Interviewer: What surface of the target does the binder cover?

Designer: A mostly helical face of a TrkA family potassium uptake protein from unclassified Actinomycetota, where hydrophobic side chains lie among charged and polar ones. All structures and binding effects here are computed, not measured, and may be mistaken.

Interviewer: The target sequence is MHVVIAGCGRVGSGLARDLVTQGFHVSIIDESPEAFHLLGDDFPGEFVVGRALDWHVLREAGIQEAVAFVACTDGDNTNIVIAQIAQKKYGIGCAVARVYDPLRAELFAQAGIRTVCPTRDVRVALFDAVRSCQLPAAEG

The starting design, a 75-residue minibinder, is SFKERFEKVLRELASKETNPKARILIEIILDFVEDEDDEEIFRLLLKIFKEHAKDNPAFEEVARILEKLFEELEK

Here is the predicted structure of the unmutated complex.
Amino acid sequence: MHVVIAGCGRVGSGLARDLVTQGFHVSIIDESPEAFHLLGDDFPGEFVVGRALDWHVLREAGIQEAVAFVACTDGDNTNIVIAQIAQKKYGIGCAVARVYDPLRAELFAQAGIRTVCPTRDVRVALFDAVRSCQLPAAEG
Amino acid sequence: SFKERFEKVLRELASKETNPKARILIEIILDFVEDEDDEEIFRLLLKIFKEHAKDNPAFEEVARILEKLFEELEK
Repeated sequence: MHVVIAGCGRVGSGLARDLVTQGFHVSIIDESPEAFHLLGDDFPGEFVVGRALDWHVLREAGIQEAVAFVACTDGDNTNIVIAQIAQKKYGIGCAVARVYDPLRAELFAQAGIRTVCPTRDVRVALFDAVRSCQLPAAEG
Repeated sequence: SFKERFEKVLRELASKETNPKARILIEIILDFVEDEDDEEIFRLLLKIFKEHAKDNPAFEEVARILEKLFEELEK
């Protein structure tokens, strides 16, 4: 099963390696060839240099055969749009966008794509951590 | 040009829009208009707006304006 990832930062490269260990064939896209150093010398998948909005780049990455698409570039707007393209143009049922802005993430949640909002997820986790602490009583 | 006219209409609409969700959609389109001339991308953006319009009347107005602009483009 083939997964295409847009963005080879720390999240994208880590995800690519995790998916390979699970038996997926992975292609990952980044504009900067230097970003692919994060994959390591032994990465068995493919890397494609280019813009994820370029139809030739998406086809070179194998988007027509992909079962999932993940957009985790640095830009929320870019991630939202390329995940929508994956879903609407290429019929990928598992199109996921990383979206840092919670309002954007909420707006596009369940709109044919899935969103993952690190800002909201971390805020919730930190709040839960504080609530789970045994806090001392206020002293007068 | 069409791109410049498109940007101008969108910026005016964004400046008058009070619904933050509708404003975000306009801003996403503006980001893409600056970098893209591909009509297929604009048609996909219109589909996105139409899907969101089902539950949000502000999106319906933006979608109608964009649809009118696309009809002018095809002439």

How do they meet?

Designer: Mainly through the binder's helices 2 and 3. Helix 2 runs from the target's L103 and L107 past N77 to L53, while helix 3 lies along its W55, V81, Q84 and K88.

Interviewer: The first mutation is D35E, in helix 2, where the aspartate has no lasting target contact. What happens?

Designer: The modelled interface is about the same, and the start remains the working design. Glutamate finds no steady partner either, so a longer acid seems to add nothing.

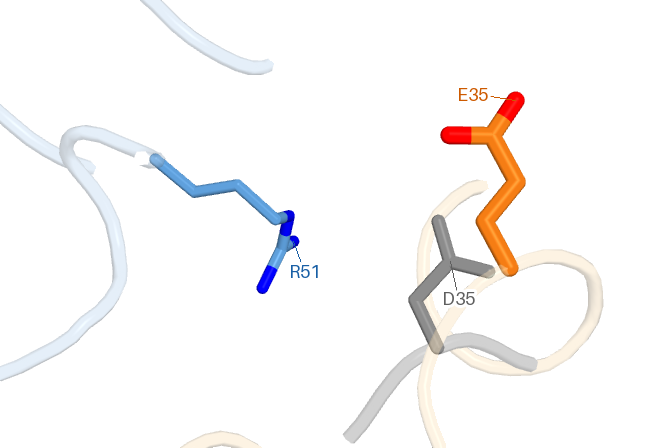
D35E near the target's R51, with the old side chain gray, the new one orange and target residues blue. Throughout, dashed lines are the polar contacts of just the one model drawn; the text counts only contacts that most of the models share.

Interviewer: What about K21I? That helix 2 lysine rests against the target's L103 and L107.

Designer: It is predicted to be harmful, so K21 stays. The variant cannot be placed reliably on the target. Perhaps the site prefers a long, flexible side chain to a short, branched one.

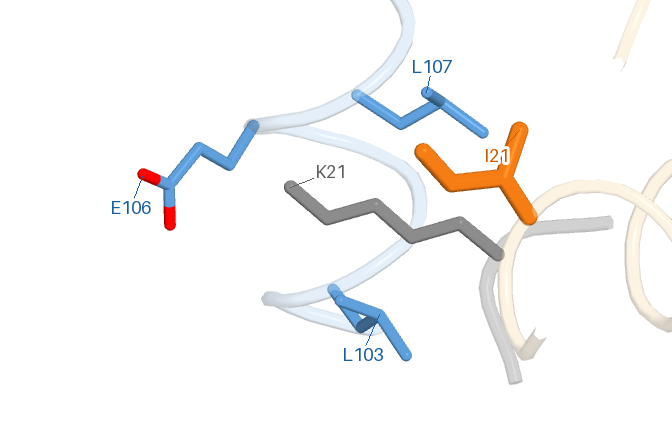
K21I with the target's L103, E106 and L107.

Interviewer: In helix 3, I41 touches the target's W55, and L44 only grazes W55, I85 and K89. What does I41E/L44F do?

Designer: The modelled interface improves, and this becomes the working design. F44 lies against W55, K88 and K89, where a broad ring could suit both the tryptophan and the lysines' hydrocarbon stems. E41 still touches W55 and hydrogen-bonds to its backbone, though near the target's like-charged D54. Either mutation could be responsible.

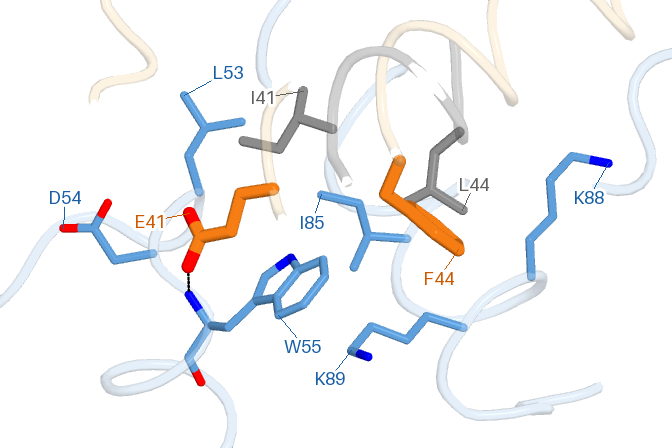
I41E/L44F with the target's D54, W55, K88 and K89.

Interviewer: E41M/F49T replaces that glutamate and a helix 3 phenylalanine touching the target's V81. How does it fare?

Designer: By the model it is less likely to bind, and it is dropped. M41 reaches the target's L53, W55 and I85 but lacks the backbone hydrogen bond, and T49 has no stable contact. Either loss may outweigh the added hydrophobic surface.

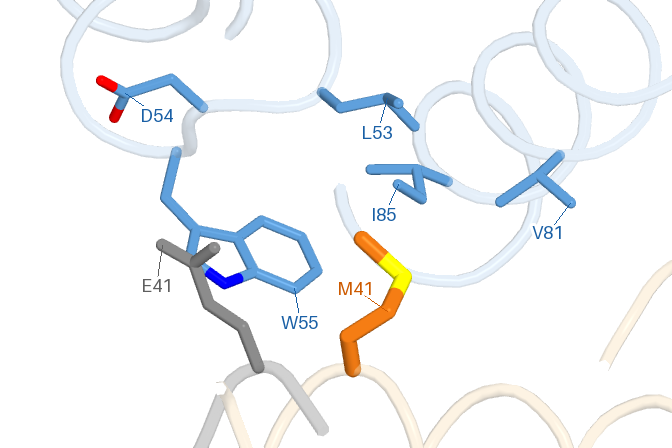
E41M with the target's L53, D54, W55 and I85.

Interviewer: And D35K? In the working design, the aspartate just brushes the target's R51.

Designer: This is predicted to be advantageous and is carried forward. K35 forms a backbone hydrogen bond with R51 and leans on the target's L53. Its long stem probably covers the leucine in a way neither acid does.

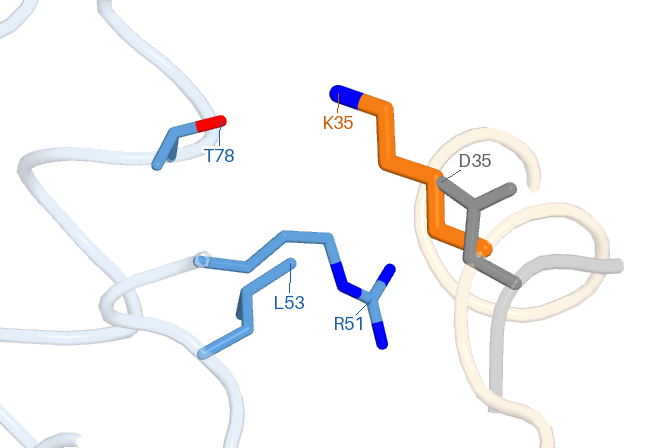
D35K with the target's R51, L53 and T78.

Interviewer: F44M changes the ring lying against the target's W55, K88 and K89. What follows?

Designer: The modelled interface deteriorates sharply, so F44 stays. Methionine keeps W55 but misses both lysines. As the only mutation here, it suggests that the ring's breadth matters.

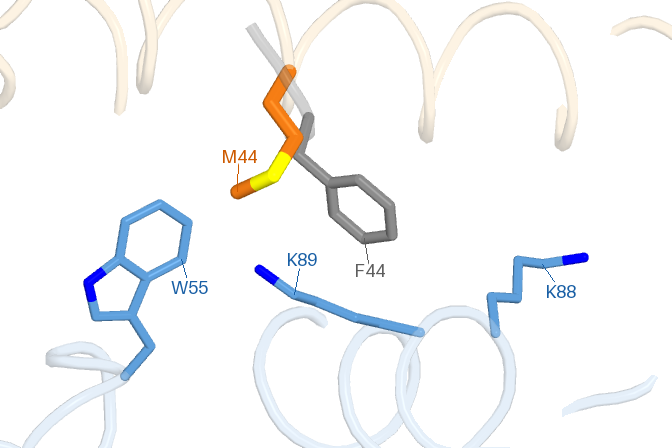
F44M with the target's W55, K88 and K89.

Interviewer: Take E41D/F49I/F59D. E41 bonds to the target's W55 backbone, F49 touches V81, and F59, in a binder loop, touches L107.

Designer: Together they are predicted to be very damaging and are discarded. No trustworthy pose emerges, so contacts cannot explain it. A shorter acid and the loss of both rings are all possible causes.

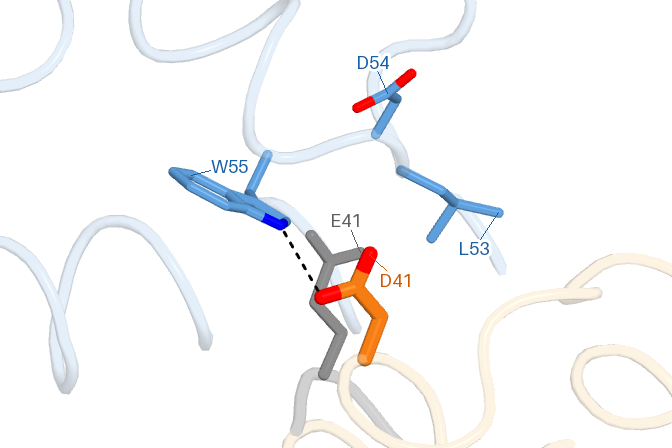
E41D with the target's L53, D54 and W55.

Interviewer: What of K21R/H52T? K21 meets the target's L103 and L107, and H52, in helix 3, meets F108.

Designer: The model makes this variant more likely to bind, and both mutations join the working design. R21 keeps the leucines and adds a salt bridge to the target's E106. T52 keeps F108 and hydrogen-bonds to Q84. Each adds a polar partner while preserving hydrophobic contact, so either may help.

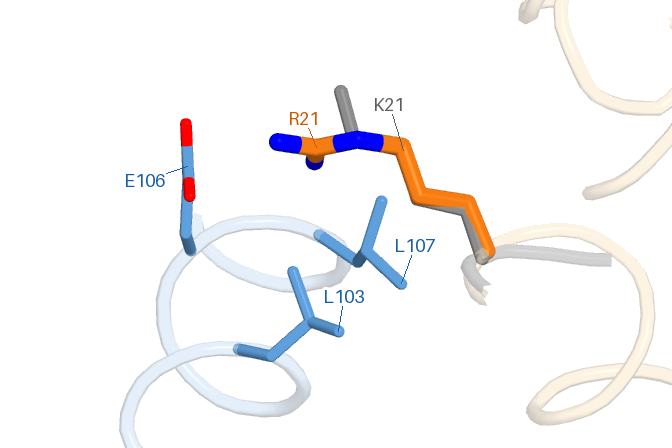
K21R with the target's L103, E106 and L107.

Interviewer: Next is L45I/I48M/L69I. In helix 3, L45 touches the target's I85, and I48 touches Q84, I85 and K88. L69, in helix 4, has no regular target contact.

Designer: The combination is predicted to be harmful and is left behind. The new residues have the same partners, although the binder's E40 loses W55. The contacts offer little explanation.

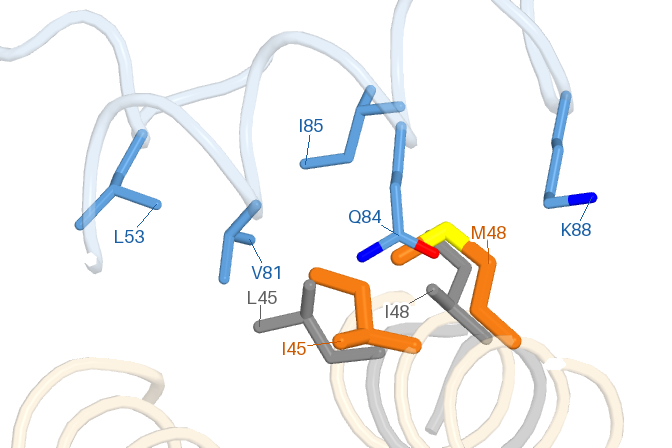
L45I/I48M with the target's Q84, I85 and K88.

Interviewer: How about K8Q/F32V/F70I? F32, in helix 2, covers the target's L53, N77, T78 and V81, while K8 and F70, in helices 1 and 4, lack steady target contacts.

Designer: The modelled interface improves, and all three are kept. V32 touches only V81, but the binder's D31 gains a hydrogen bond to N77 and K35 gains contact with L53. A smaller residue may let its neighbours settle, though Q8 and I70, still off the interface, could contribute indirectly.

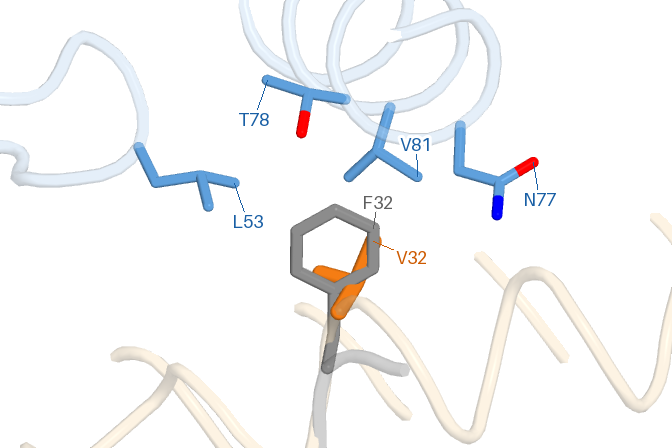
F32V with the target's L53, N77, T78 and V81.

Interviewer: I24L/E41R alters a helix 2 residue against the target's L103, R104 and L107, plus the glutamate bonded to W55. The result?

Designer: It is predicted to be damaging and is not adopted. L24 keeps the same partners. R41 touches W55 without the backbone bond and approaches the target's positive R51. The binder also loses E27's salt bridge to R104 and K35's hold on R51 and L53. Repulsion may contribute, but neither mutation is isolated.

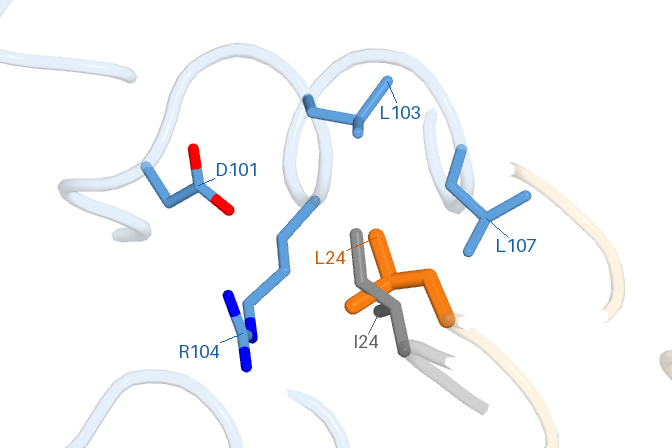
I24L with the target's L103, R104 and L107.

Interviewer: N56H/A58G falls in a binder loop. N56 skims the target's L107, and A58 has no settled contact.

Designer: The pair is predicted to be tolerated, with no clear gain, so the working design stands. H56 touches L107 and hydrogen-bonds to its backbone, and G58 stays unengaged. The binder's R21 loses L103, which may offset the new bond.

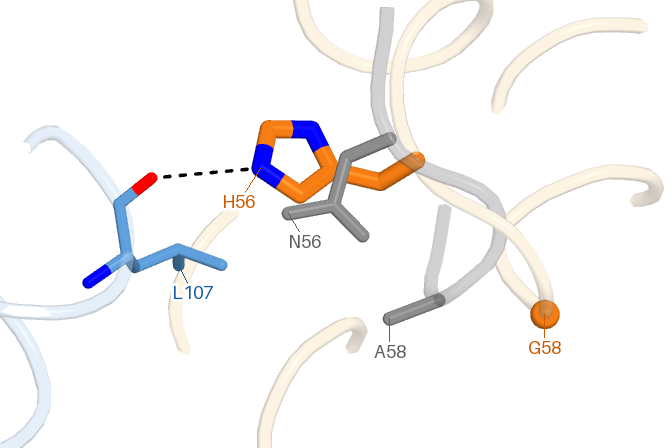
N56H/A58G with the target's L107.

Interviewer: What does E34P do, at a helix 2 position with no sustained target contact?

Designer: The modelled interface deteriorates, and E34 stays. Proline makes no contact either, but neighbouring K35 loses R51 and L53, and I24 loses L107. Proline lacks the backbone hydrogen a helix uses, so it probably distorts this stretch.

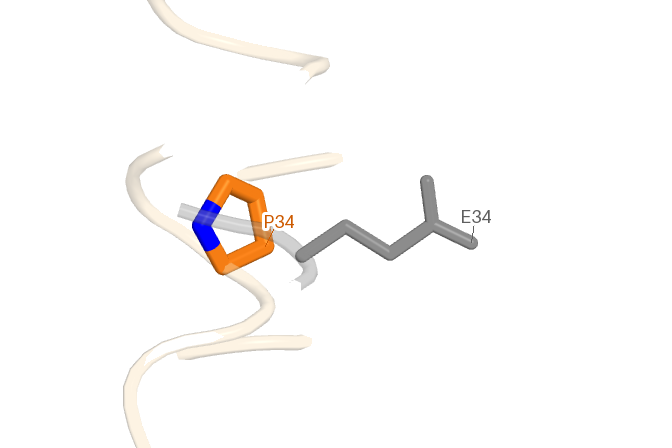
E34P, with no target residue close enough to draw.

Interviewer: Consider E41M/F49Y, again replacing the residues on the target's W55 and V81.

Designer: This variant is less likely to bind, by the model, and is set aside. M41 touches L53, W55 and I85, while Y49 leaves V81 for F108 and a hydrogen bond to Q84. Both methionine variants give up the W55 backbone bond, a plausible cost, but both also replace F49.

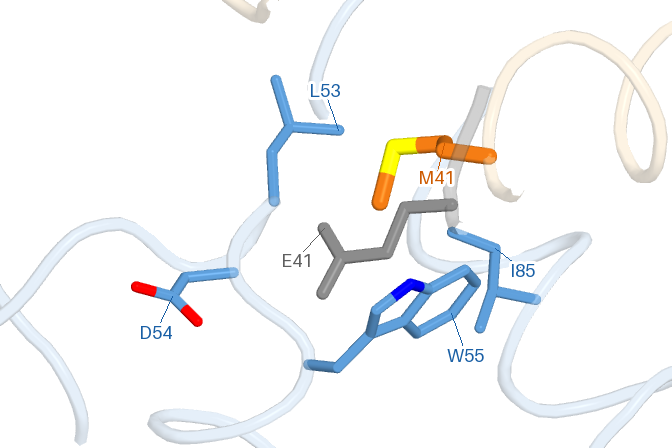
E41M with the target's L53, D54, W55 and I85.

Interviewer: And I28M/F44L? I28, in helix 2, meets the target's N77 and F108, and F44 spans W55, K88 and K89.

Designer: They are predicted to be harmful together, so neither is kept. M28 extends to I80 and V81 as well, but L44 retains only K89, and the binder's R21 loses L103 and E106. Losing the ring is a likely cause, given F44M.

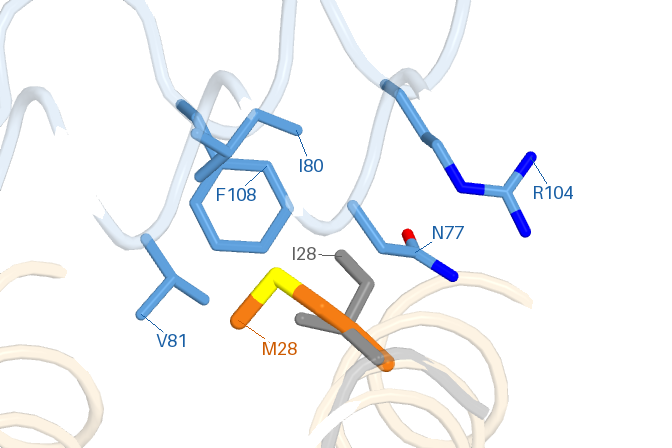
I28M with the target's N77, I80, V81 and F108.

Interviewer: F44Y/F49I changes that same ring and the one on the target's V81. What is predicted?

Designer: A large deterioration of the modelled interface, so both phenylalanines remain. Y44 keeps W55 and K89 but misses K88, and I49 only grazes Q84. Salt bridges from the binder's E51 to K88 and R21 to E106 disappear. The hydroxyl may fit poorly, or the loss of F49 may dominate.

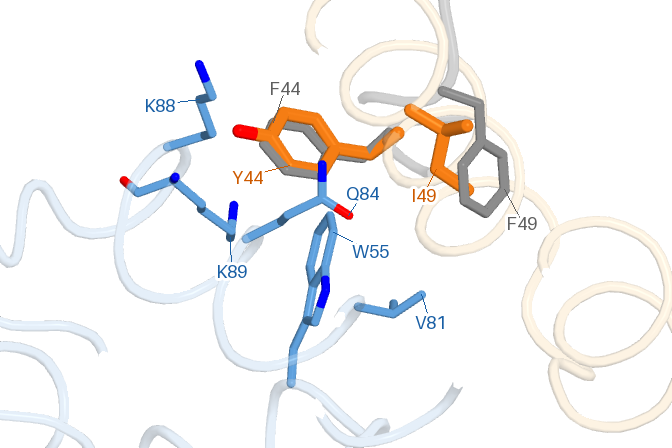
F44Y/F49I with the target's W55, V81, Q84, K88 and K89.

Interviewer: What about E27L/K35L in helix 2? E27 forms a salt bridge with the target's R104, and K35 engages R51 and L53.

Designer: It is predicted to be severely damaging and is rejected. L35 preserves the lysine's contacts, whereas L27 loses R104 and scarcely reaches N77. That points toward the salt bridge, though the lysine's charge could also matter.

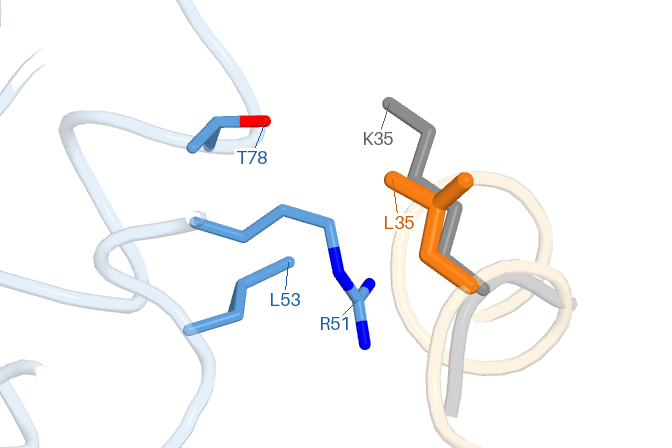
K35L with the target's R51, L53 and T78.

Interviewer: And F2W, in helix 1, where the phenylalanine has no persistent target contact?

Designer: The model rates it less likely to bind, so F2 stays. Tryptophan does not engage the target either, and the contacts leave the result unexplained.

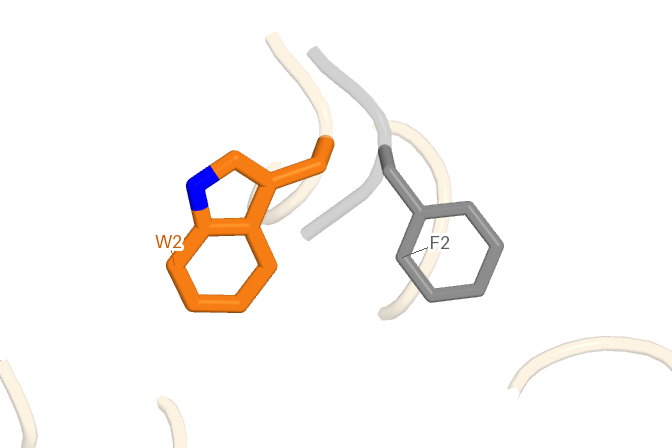
F2W, with no target residue near enough to show.

Interviewer: Which design comes out best overall?

Designer: The one carrying K8Q/K21R/F32V/D35K/I41E/L44F/H52T/F70I. It is predicted to be far more likely to bind than the start, with a confidently modelled interface.

Its sequence is SFKERFEQVLRELASKETNPRARILIEIILDVVEKEDDEEEFRFLLKIFKETAKDNPAFEEVARILEKLIEELEK

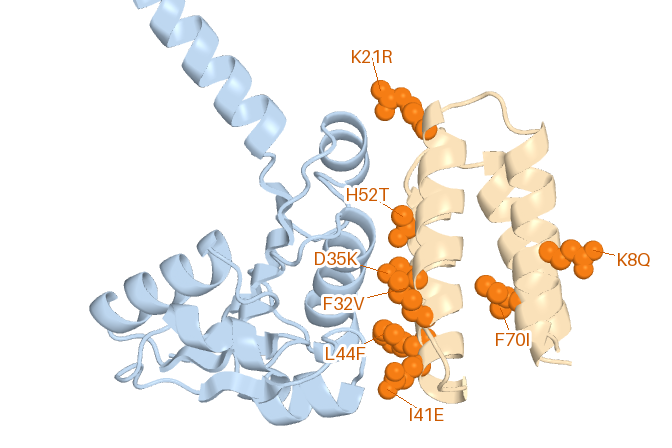
The final complex, with the target pale blue, the binder pale orange and side chains that differ from the start as orange spheres.

Interviewer: So what does this target want from a binder?

Designer: The predictions favor hydrophobic contact along two helices, edged with matched polar groups. The clearest single-mutation evidence is for phenylalanine at binder position 44, against the target's W55, K88 and K89, and lysine at 35, beside R51 and L53. Position 21 seems to suit a long, positive side chain that covers L103 and L107 and can reach E106.

With less certainty, since these change only in combinations, they favor the binder's E27 opposite R104, E41 at the W55 backbone, a small V32 and an aromatic F49 on V81, and T52 by Q84. The binder's I24, I28, L45 and I48 supply further hydrophobic contact, while D31 and E51 pair with the target's N77 and K88.

They argue against proline at 34, isoleucine at 21, and giving up the ring at 44 or the salt bridge at 27. Extra hydrophobic contact is not enough in these models when it comes with losses elsewhere.